# Reading a minibinder interface on NrdR

An arginine in a loop of the bacterial transcriptional repressor NrdR gives this binding site a distinctive feature: a long, positively charged side chain beside a patch of hydrophobic helical surface. Our subject is a 65-residue minibinder modelled against that site.

Target sequence: MRCPFCRGDDSRVVDSREVEDGQAIRRRRSCSGCGRRFTTIEELVLSVVKRSGVTEPFSREKVVRGVARACQGRPVEEDALQQLAHQVEDTVRSLGVSELPSHEVGLAILGPLRELDEVAYLRFASVYRAFSSVEDFEKEIADLRSLRGAARLPEGPEAAQGGPESKAGNGQAAGSGDPEGVKAEKSSE

Starting binder: SIRRILRRLNRALYVYLIEDDDDLTAREVLERFLRREGIRDPRERRAAREHFRMLQGLFDPEDDQ

Predicted structure:
Amino acid sequence: MRCPFCRGDDSRVVDSREVEDGQAIRRRRSCSGCGRRFTTIEELVLSVVKRSGVTEPFSREKVVRGVARACQGRPVEEDALQQLAHQVEDTVRSLGVSELPSHEVGLAILGPLRELDEVAYLRFASVYRAFSSVEDFEKEIADLRSLRGAARLPEGPEAAQGGPESKAGNGQAAGSGDPEGVKAEKSSE
Amino acid sequence: SIRRILRRLNRALYVYLIEDDDDLTAREVLERFLRREGIRDPRERRAAREHFRMLQGLFDPEDDQ
């Protein structure tokens, strides 16, 4: 690393810290030639290989845009989209590769999107998995319901305390179907 | 042949959602797809639009079609 002050080639690292949630390393270096210190940032290289064969750098902004499209009309804030894209970036960079097929980016989106908004997830999954019919949606919805059923209940008996809800599970089937609007009679003559 | 058209439409939507090649809306992607594929048969166009509505319209509370 060339020193920006004296242009010497010899320096040593005196401190290293992970930044950007581990996506980069900030290093403080000391020049052996002049003793001055300077800072460098080291980042991983990651490219995405599209289905056409074209490669381009991984872009967190593209993830945000694609997920925002799936979230159109949904109550999802921009901060949540940015957080999801950051999570996706962490996932794909953790694979330790320098090139990644685009379908792996889509795969990394599925889980976080499902947790963020199940309707947006269904829209994204329908394209990603090339759904051809309503039955494909039914299967996916069944899977979502299975995940909800597997979620742990809150600990603590206080959830059970809500009460004896002393309704006793007794049906509320109120069989009263007649709206008493009786007015019959403005008779005439 | 309608199945083939629908698979190609899914691929175009895949590019739109995952690879993001341009600044089009999903509806614009559908209309470009119909033009570029040369789909002129009314039955095929209707099937493509119904399929698009199944995939994308579920999530668009303001239908602008």

All structures and outcomes here are model predictions, and experiments might tell a different story. Each step makes one or more substitutions in the working design, the best binder so far, and is judged against it.

## Helix 1 and the surface around the target's Arg51

Step 1 combines R11H, E19K and L58T, and is predicted to weaken binding greatly. The variant has no reliable pose, so only the old contacts can guide us. The binder's Arg11 lies against the target's Arg51, and its Leu58 against the target's Phe137. Binder Glu19 rests on target Lys50 and hydrogen-bonds to Ser102 and the Arg51 backbone. A lysine in such positive surroundings is a plausible culprit, though not an isolated one.

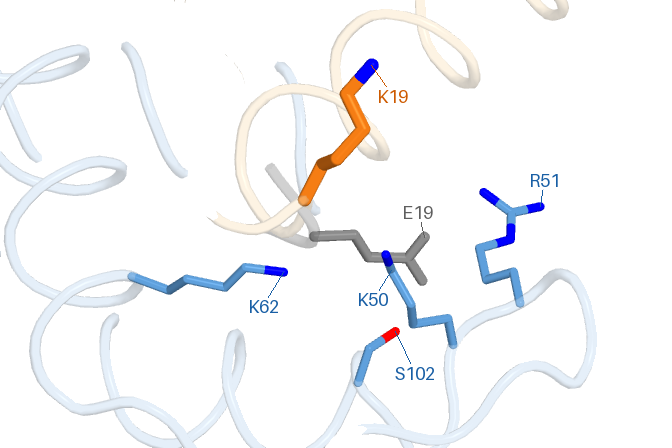
E19K laid onto the earlier design's pose near target Lys50, Arg51, Lys62 and Ser102, with the old side chain gray, the new one orange and target residues blue. Throughout, dashed lines are the polar contacts of just the one model drawn; the text goes by what most predictions agree on, which may be fewer bonds.

Step 2, I18V alone, is far inferior by the score. The binder's Ile18 fits against the target's Ser102, Phe124 and Tyr128, whereas the valine variant cannot be placed with confidence. Valine is just one methylene smaller, which suggests that this hydrophobic spot demands a close fit.

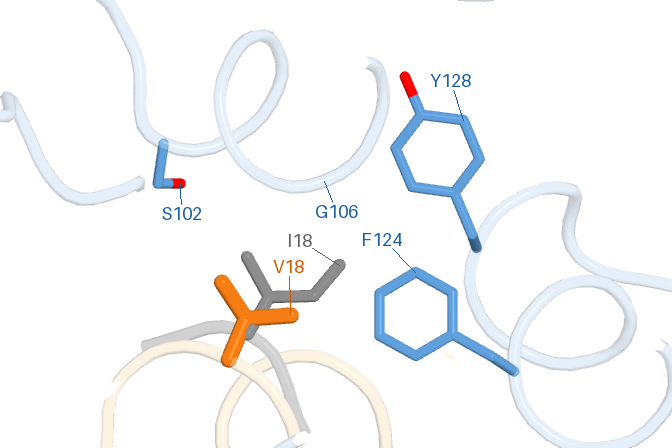
I18V with target Ser102, Gly106, Phe124 and Tyr128.

In step 3, E19S with D60S sharply weakens predicted binding, and again no dependable pose emerges. The binder's Asp60 only grazes the target's Gln72, so suspicion falls on position 19, where serine lacks glutamate's charge and reach.

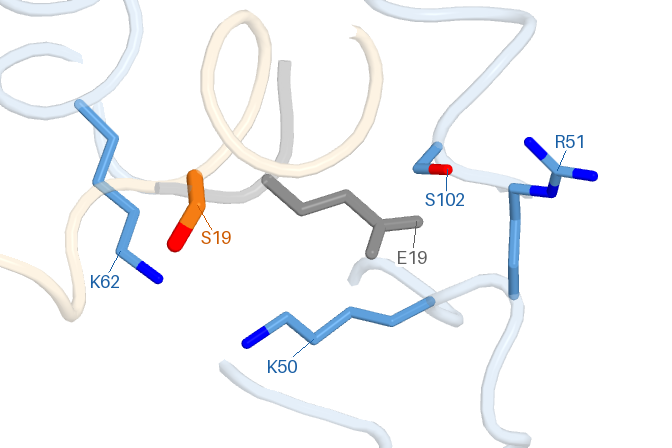
E19S laid onto the earlier design's pose, with target Lys50, Arg51, Lys62 and Ser102.

Step 4 pairs R11D with Y16W and is predicted to strengthen binding. At binder position 11, a positive charge beside the target's Arg51 gives way to an aspartate that forms a salt bridge with it. Binder Trp16 keeps the tyrosine's packing and backbone hydrogen bond to target Arg69, and binder Asp21 now touches target Arg65. Turning repulsion into attraction is the likeliest explanation, although tryptophan may contribute. Both substitutions enter the working design.

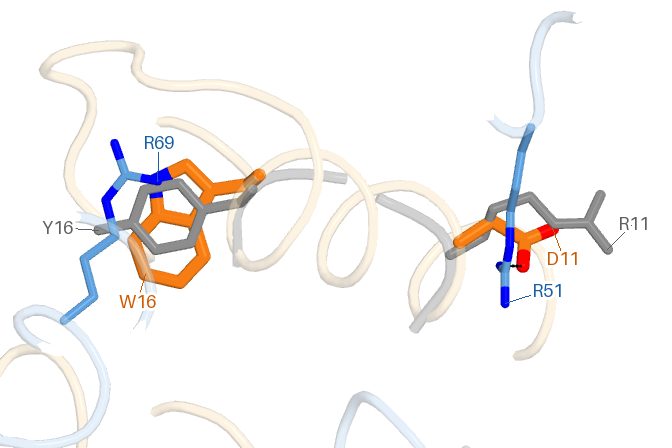
R11D and Y16W with target Arg51 and Arg69.

## Helix 3 and the binder's loops

Step 5, E62D, leaves predicted binding essentially unchanged. The binder's Glu62 merely brushes the target's Gln72, and the shorter aspartate makes no lasting contact. Little seems to be at stake at this edge, and Glu62 stays.

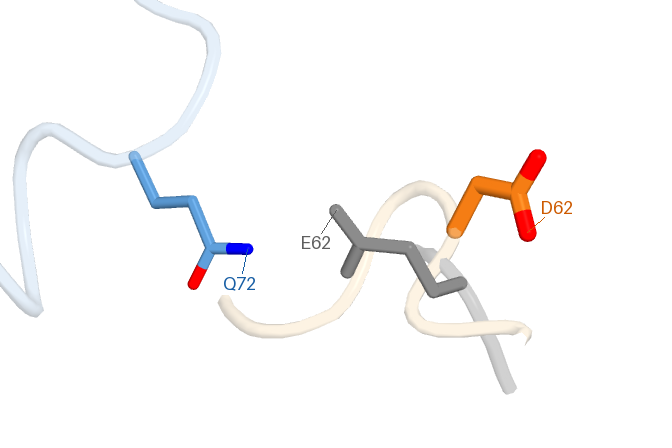
E62D near target Gln72.

Step 6 makes H51V and D60T, a pair that is far inferior by the score. The binder's His51 lies on the target's Ser132, but valine finds no stable partner. Binder Met54 also loses Ser132, and binder Leu55 loses target Phe137. Since position 60 skims the target's Gln72 both before and after, a loosened helix 3 is the more likely cause.

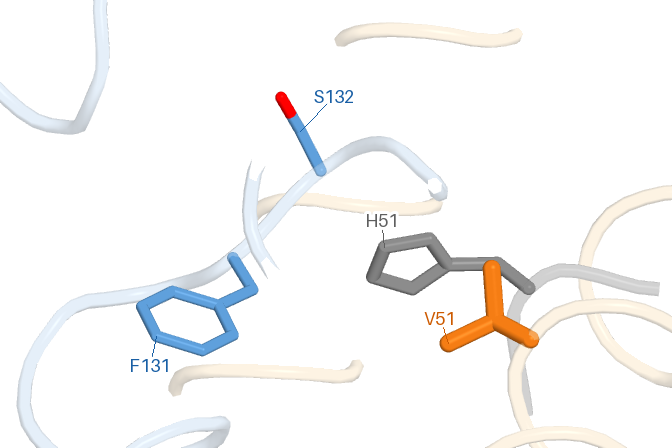
H51V with target Phe131 and Ser132.

With D20G, G57P and L58F, step 7 is superior by the score. Binder position 20 gives up a salt bridge to the target's Lys50, and its backbone hydrogen bond moves from target Arg69 to Arg65. Binder Phe58 keeps leucine's contacts with target Arg123 and adds Phe137, while position 57 makes no steady contact as either residue.

Elsewhere, binder Leu17 gains the target's Arg69 and Ala70, and binder Asn10 bonds to the target's Val127 backbone, though some other contacts lapse. Glycine may let one loop settle while proline stiffens the other, but the credit cannot be divided. All three are carried forward.

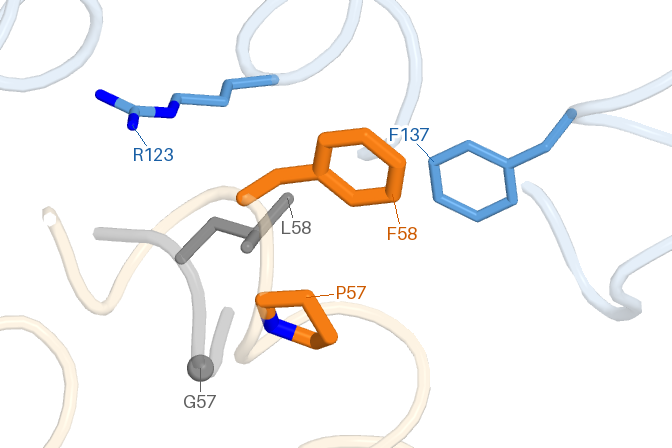
L58F and G57P with target Arg123 and Phe137.

## The end of helix 1 and the acidic loop

Step 8 introduces L17P and D22E, and is predicted to weaken binding severely. The binder's Leu17 spans the target's Arg69, Ala70, Phe124 and Val127, and its Asp22 makes a backbone hydrogen bond with Arg69. The variant's pose is uncertain. Proline lacks the amide hydrogen that a helix needs, so it probably distorts helix 1 as well as removing leucine's packing.

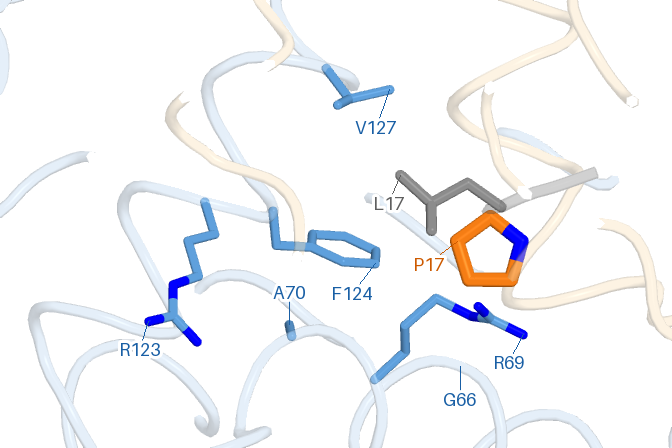
L17P with target Gly66, Arg69, Ala70, Phe124 and Val127.

In step 9, Y14E, L24D and P61T together prove far inferior by the score. The binder's Tyr14 lies on the target's Arg51 and hydrogen-bonds to Ser102 and the His103 backbone. Glutamate makes a salt bridge with Arg51 and contacts target His103 and Tyr128, which looks attractive. However, binder Asn10 loses target Val127 and Ala130, and binder Leu17 loses Ala70. Binder positions 24 and 61 are marginal throughout, so the salt bridge may be poor compensation for the ring.

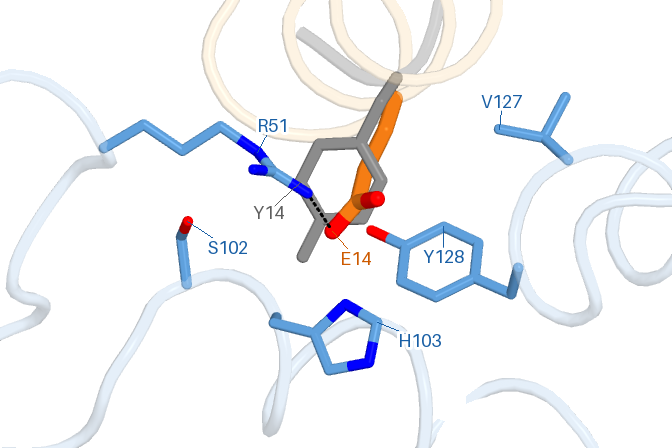
Y14E with target Arg51, Ser102, His103, Val127 and Tyr128.

Step 10, E19D plus D21F, weakens predicted binding. The binder's Asp19 retains hydrogen bonds to the target's Ser102 and Arg51 backbone. Binder Phe21 rests on target Lys50 and Glu56, escaping a like-charge encounter with Glu56 but surrendering aspartate's salt bridges to Lys50 and Lys62. Those bridges are the clearest loss, although the shorter acid at 19 could also matter.

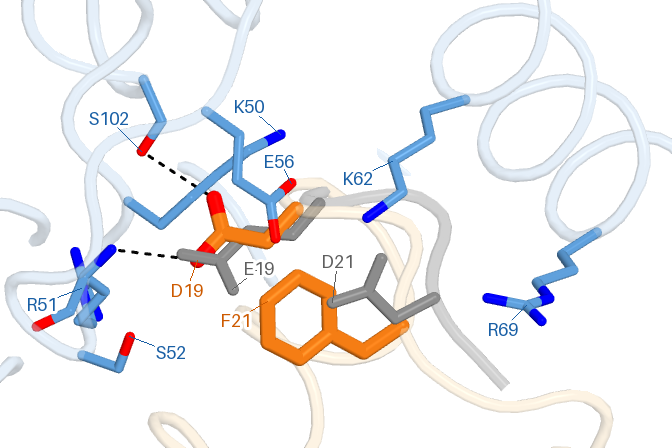
D21F and E19D with target Lys50, Arg51, Glu56, Lys62, Arg69 and Ser102.

D21G and L55D, in step 11, are inferior by the score. The binder's Gly21 keeps the backbone hydrogen bond to the target's Arg69 but cannot form either salt bridge. At binder position 55, aspartate hardly reaches the target's Phe137, a ring better suited to leucine, and binder Phe58 loses its backbone bond to target Arg123. Either substitution could account for the decline.

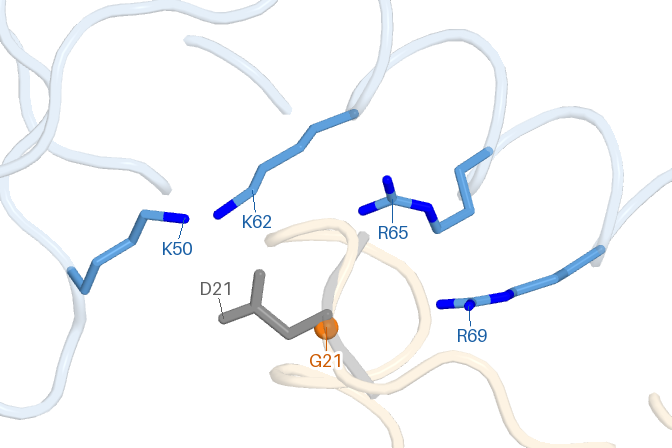
D21G with target Lys50, Lys62, Arg65 and Arg69.

Step 12 tries I18L with D21V, and predicted binding weakens greatly. The binder's Ile18 touches the target's Phe124, Val127 and Tyr128, but leucine reaches only Phe124. Binder Val21 has no steady contact, and the binder's Tyr14 and Leu17 lose some of their partners. Leucine and isoleucine are isomers, so shape appears to matter at 18, though the missing acid at 21 confounds the comparison.

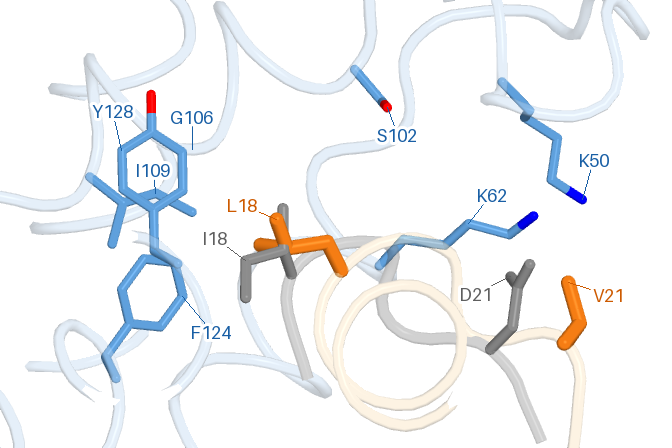
I18L and D21V with target Lys50, Lys62, Ser102, Phe124 and Tyr128.

Step 13 brings L17I, E19L and H51Y, with a result far inferior by the score. Unlike leucine, the binder's Ile17 misses the target's Ala70 and Val127. Binder Leu19 still lies on target Lys50 and Ser102, but its hydrocarbon side chain cannot make glutamate's hydrogen bonds. Binder Tyr51 gains a bond to the target's Phe131 backbone, apparently too little to offset the losses along helix 1.

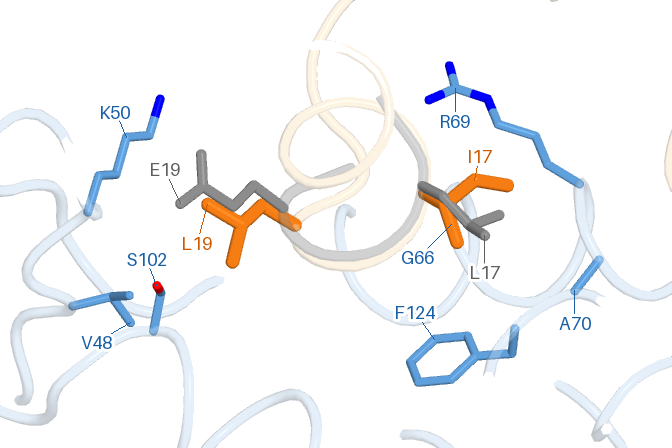
L17I and E19L with target Lys50, Arg69, Ala70, Ser102 and Phe124.

## Around the target's Val127 and Arg123

Step 14, the single substitution N10T, is predicted to strengthen binding. The binder's Asn10 hydrogen-bonds to the target's Val127 backbone and touches Ala130, while threonine drops the bond and nestles against both residues. Its methyl group plausibly suits this nonpolar patch. Other contacts shift too: binder His51 and Leu55 engage target Ser132 and Ser126, respectively, while binder Leu17 leaves target Phe124 and binder Phe58 stops packing on Arg123 and Phe137. Thr10 joins the working design.

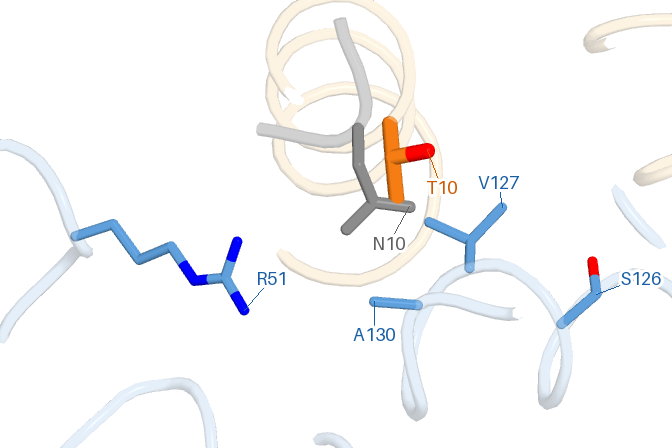
N10T with target Arg51, Ser126, Val127 and Ala130.

In step 15, F58G with F59I is superior by the score. By now the binder's Phe58 offers only a backbone hydrogen bond to the target's Arg123, which glycine reduces to a passing touch. Binder Ile59 keeps phenylalanine's contact with target Gln72 and adds Arg123. The ring at 58 seems dispensable here, and smaller residues may seat the loop better. Both are kept.

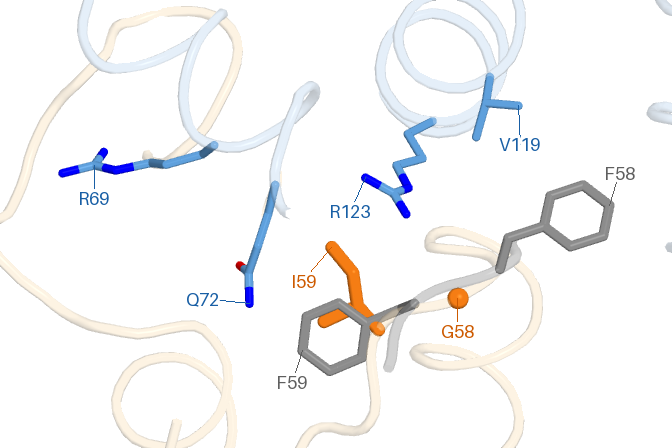
F59I and F58G with target Arg69, Gln72, Val119 and Arg123.

Step 16, P57I with I59F, is predicted to weaken binding. The binder's Pro57 now lies on the target's Phe137 and makes a backbone bond to Arg123, whereas isoleucine simply rests on target Arg123 and Val127. Binder Phe59 trades Arg123 for target Gly73, and binder Gln56 loses its hold on Arg123 too. The loop's weaker grip on this arginine may explain the result.

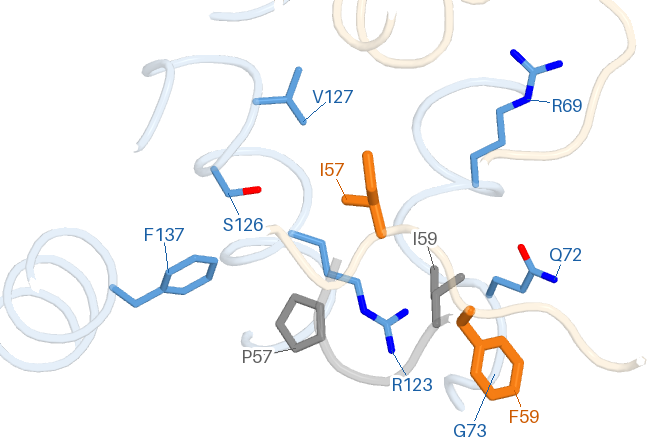
I59F and P57I with target Gln72, Gly73, Arg123, Val127 and Phe137.

For step 17, I18V and E19V together are far inferior by the score. No trustworthy pose replaces the hydrophobic packing of the binder's Ile18 and the hydrogen bonds of its Glu19. I18V was very costly by itself in step 2, so this says little about valine at 19.

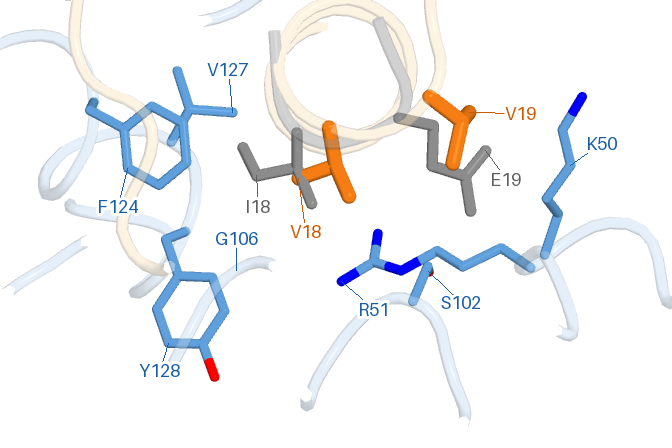
I18V and E19V laid onto the earlier design's pose, with target Lys50, Arg51, Ser102, Phe124 and Tyr128.

Step 18 makes Y14F and I59V, with no appreciable change in predicted binding. The binder's Phe14 loses tyrosine's hydrogen bonds but lies against the target's Arg51, Ser102 and Tyr128. Binder Val59 keeps target Arg123 and lets go of Gln72. Unless the two effects cancel, the ring at 14 seems to matter more than its hydroxyl. The working design is unchanged.

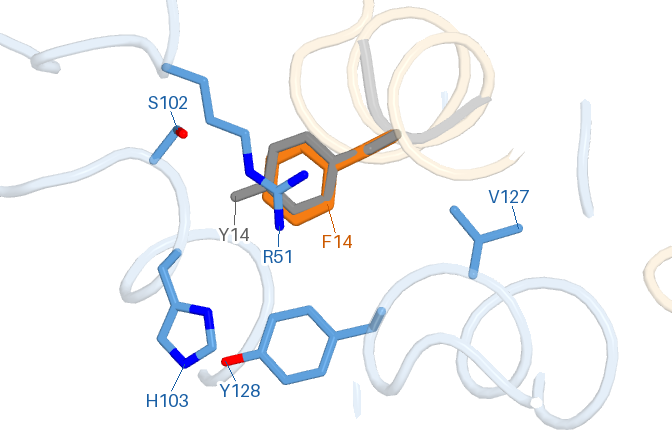
Y14F with target Arg51, Ser102, His103, Val127 and Tyr128.

## What NrdR wants from a binder

The best design overall is the one from step 15. It differs from the start by N10T, R11D, Y16W, D20G, G57P, L58G and F59I, has a confidently modelled interface, and is predicted to bind far more strongly.

Final binder: SIRRILRRLTDALYVWLIEGDDDLTAREVLERFLRREGIRDPRERRAAREHFRMLQPGIDPEDDQ

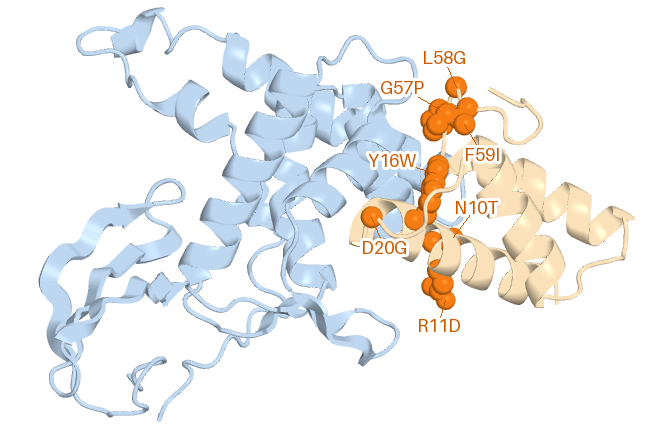
The whole final complex, with the target pale blue, the binder pale orange and side chains that differ from the start as orange spheres.

The predictions favor a closely fitted hydrophobic face on the binder's helix 1. Ile18 belongs against the target's Phe124, Val127 and Tyr128, with binder Leu17 beside it and binder Thr10 on the target's Val127 and Ala130. Single substitutions support the choices at 10 and 18, while most other preferences are inferred from combinations. An aromatic ring suits binder position 14, and tryptophan at 16 sits well on the target's Arg69.

Around that face, the predictions favor acids on the binder: Asp11 for the target's Arg51, Glu19 for its Ser102 and Arg51 backbone, and Asp21 for its Lys50 and Lys62. The preferred loops have Gly20, Pro57, Gly58 and a branched aliphatic residue at 59, with the latter loop resting on the target's Arg123. Helix 3 does best keeping His51 and Leu55.

On this computed evidence, avoid reshaping the binder's Ile18, putting proline in helix 1, placing positive charges near the target's Arg51 and Lys50, removing the acids at binder positions 19 and 21, or replacing the binder's Tyr14 or Leu55 with an acid.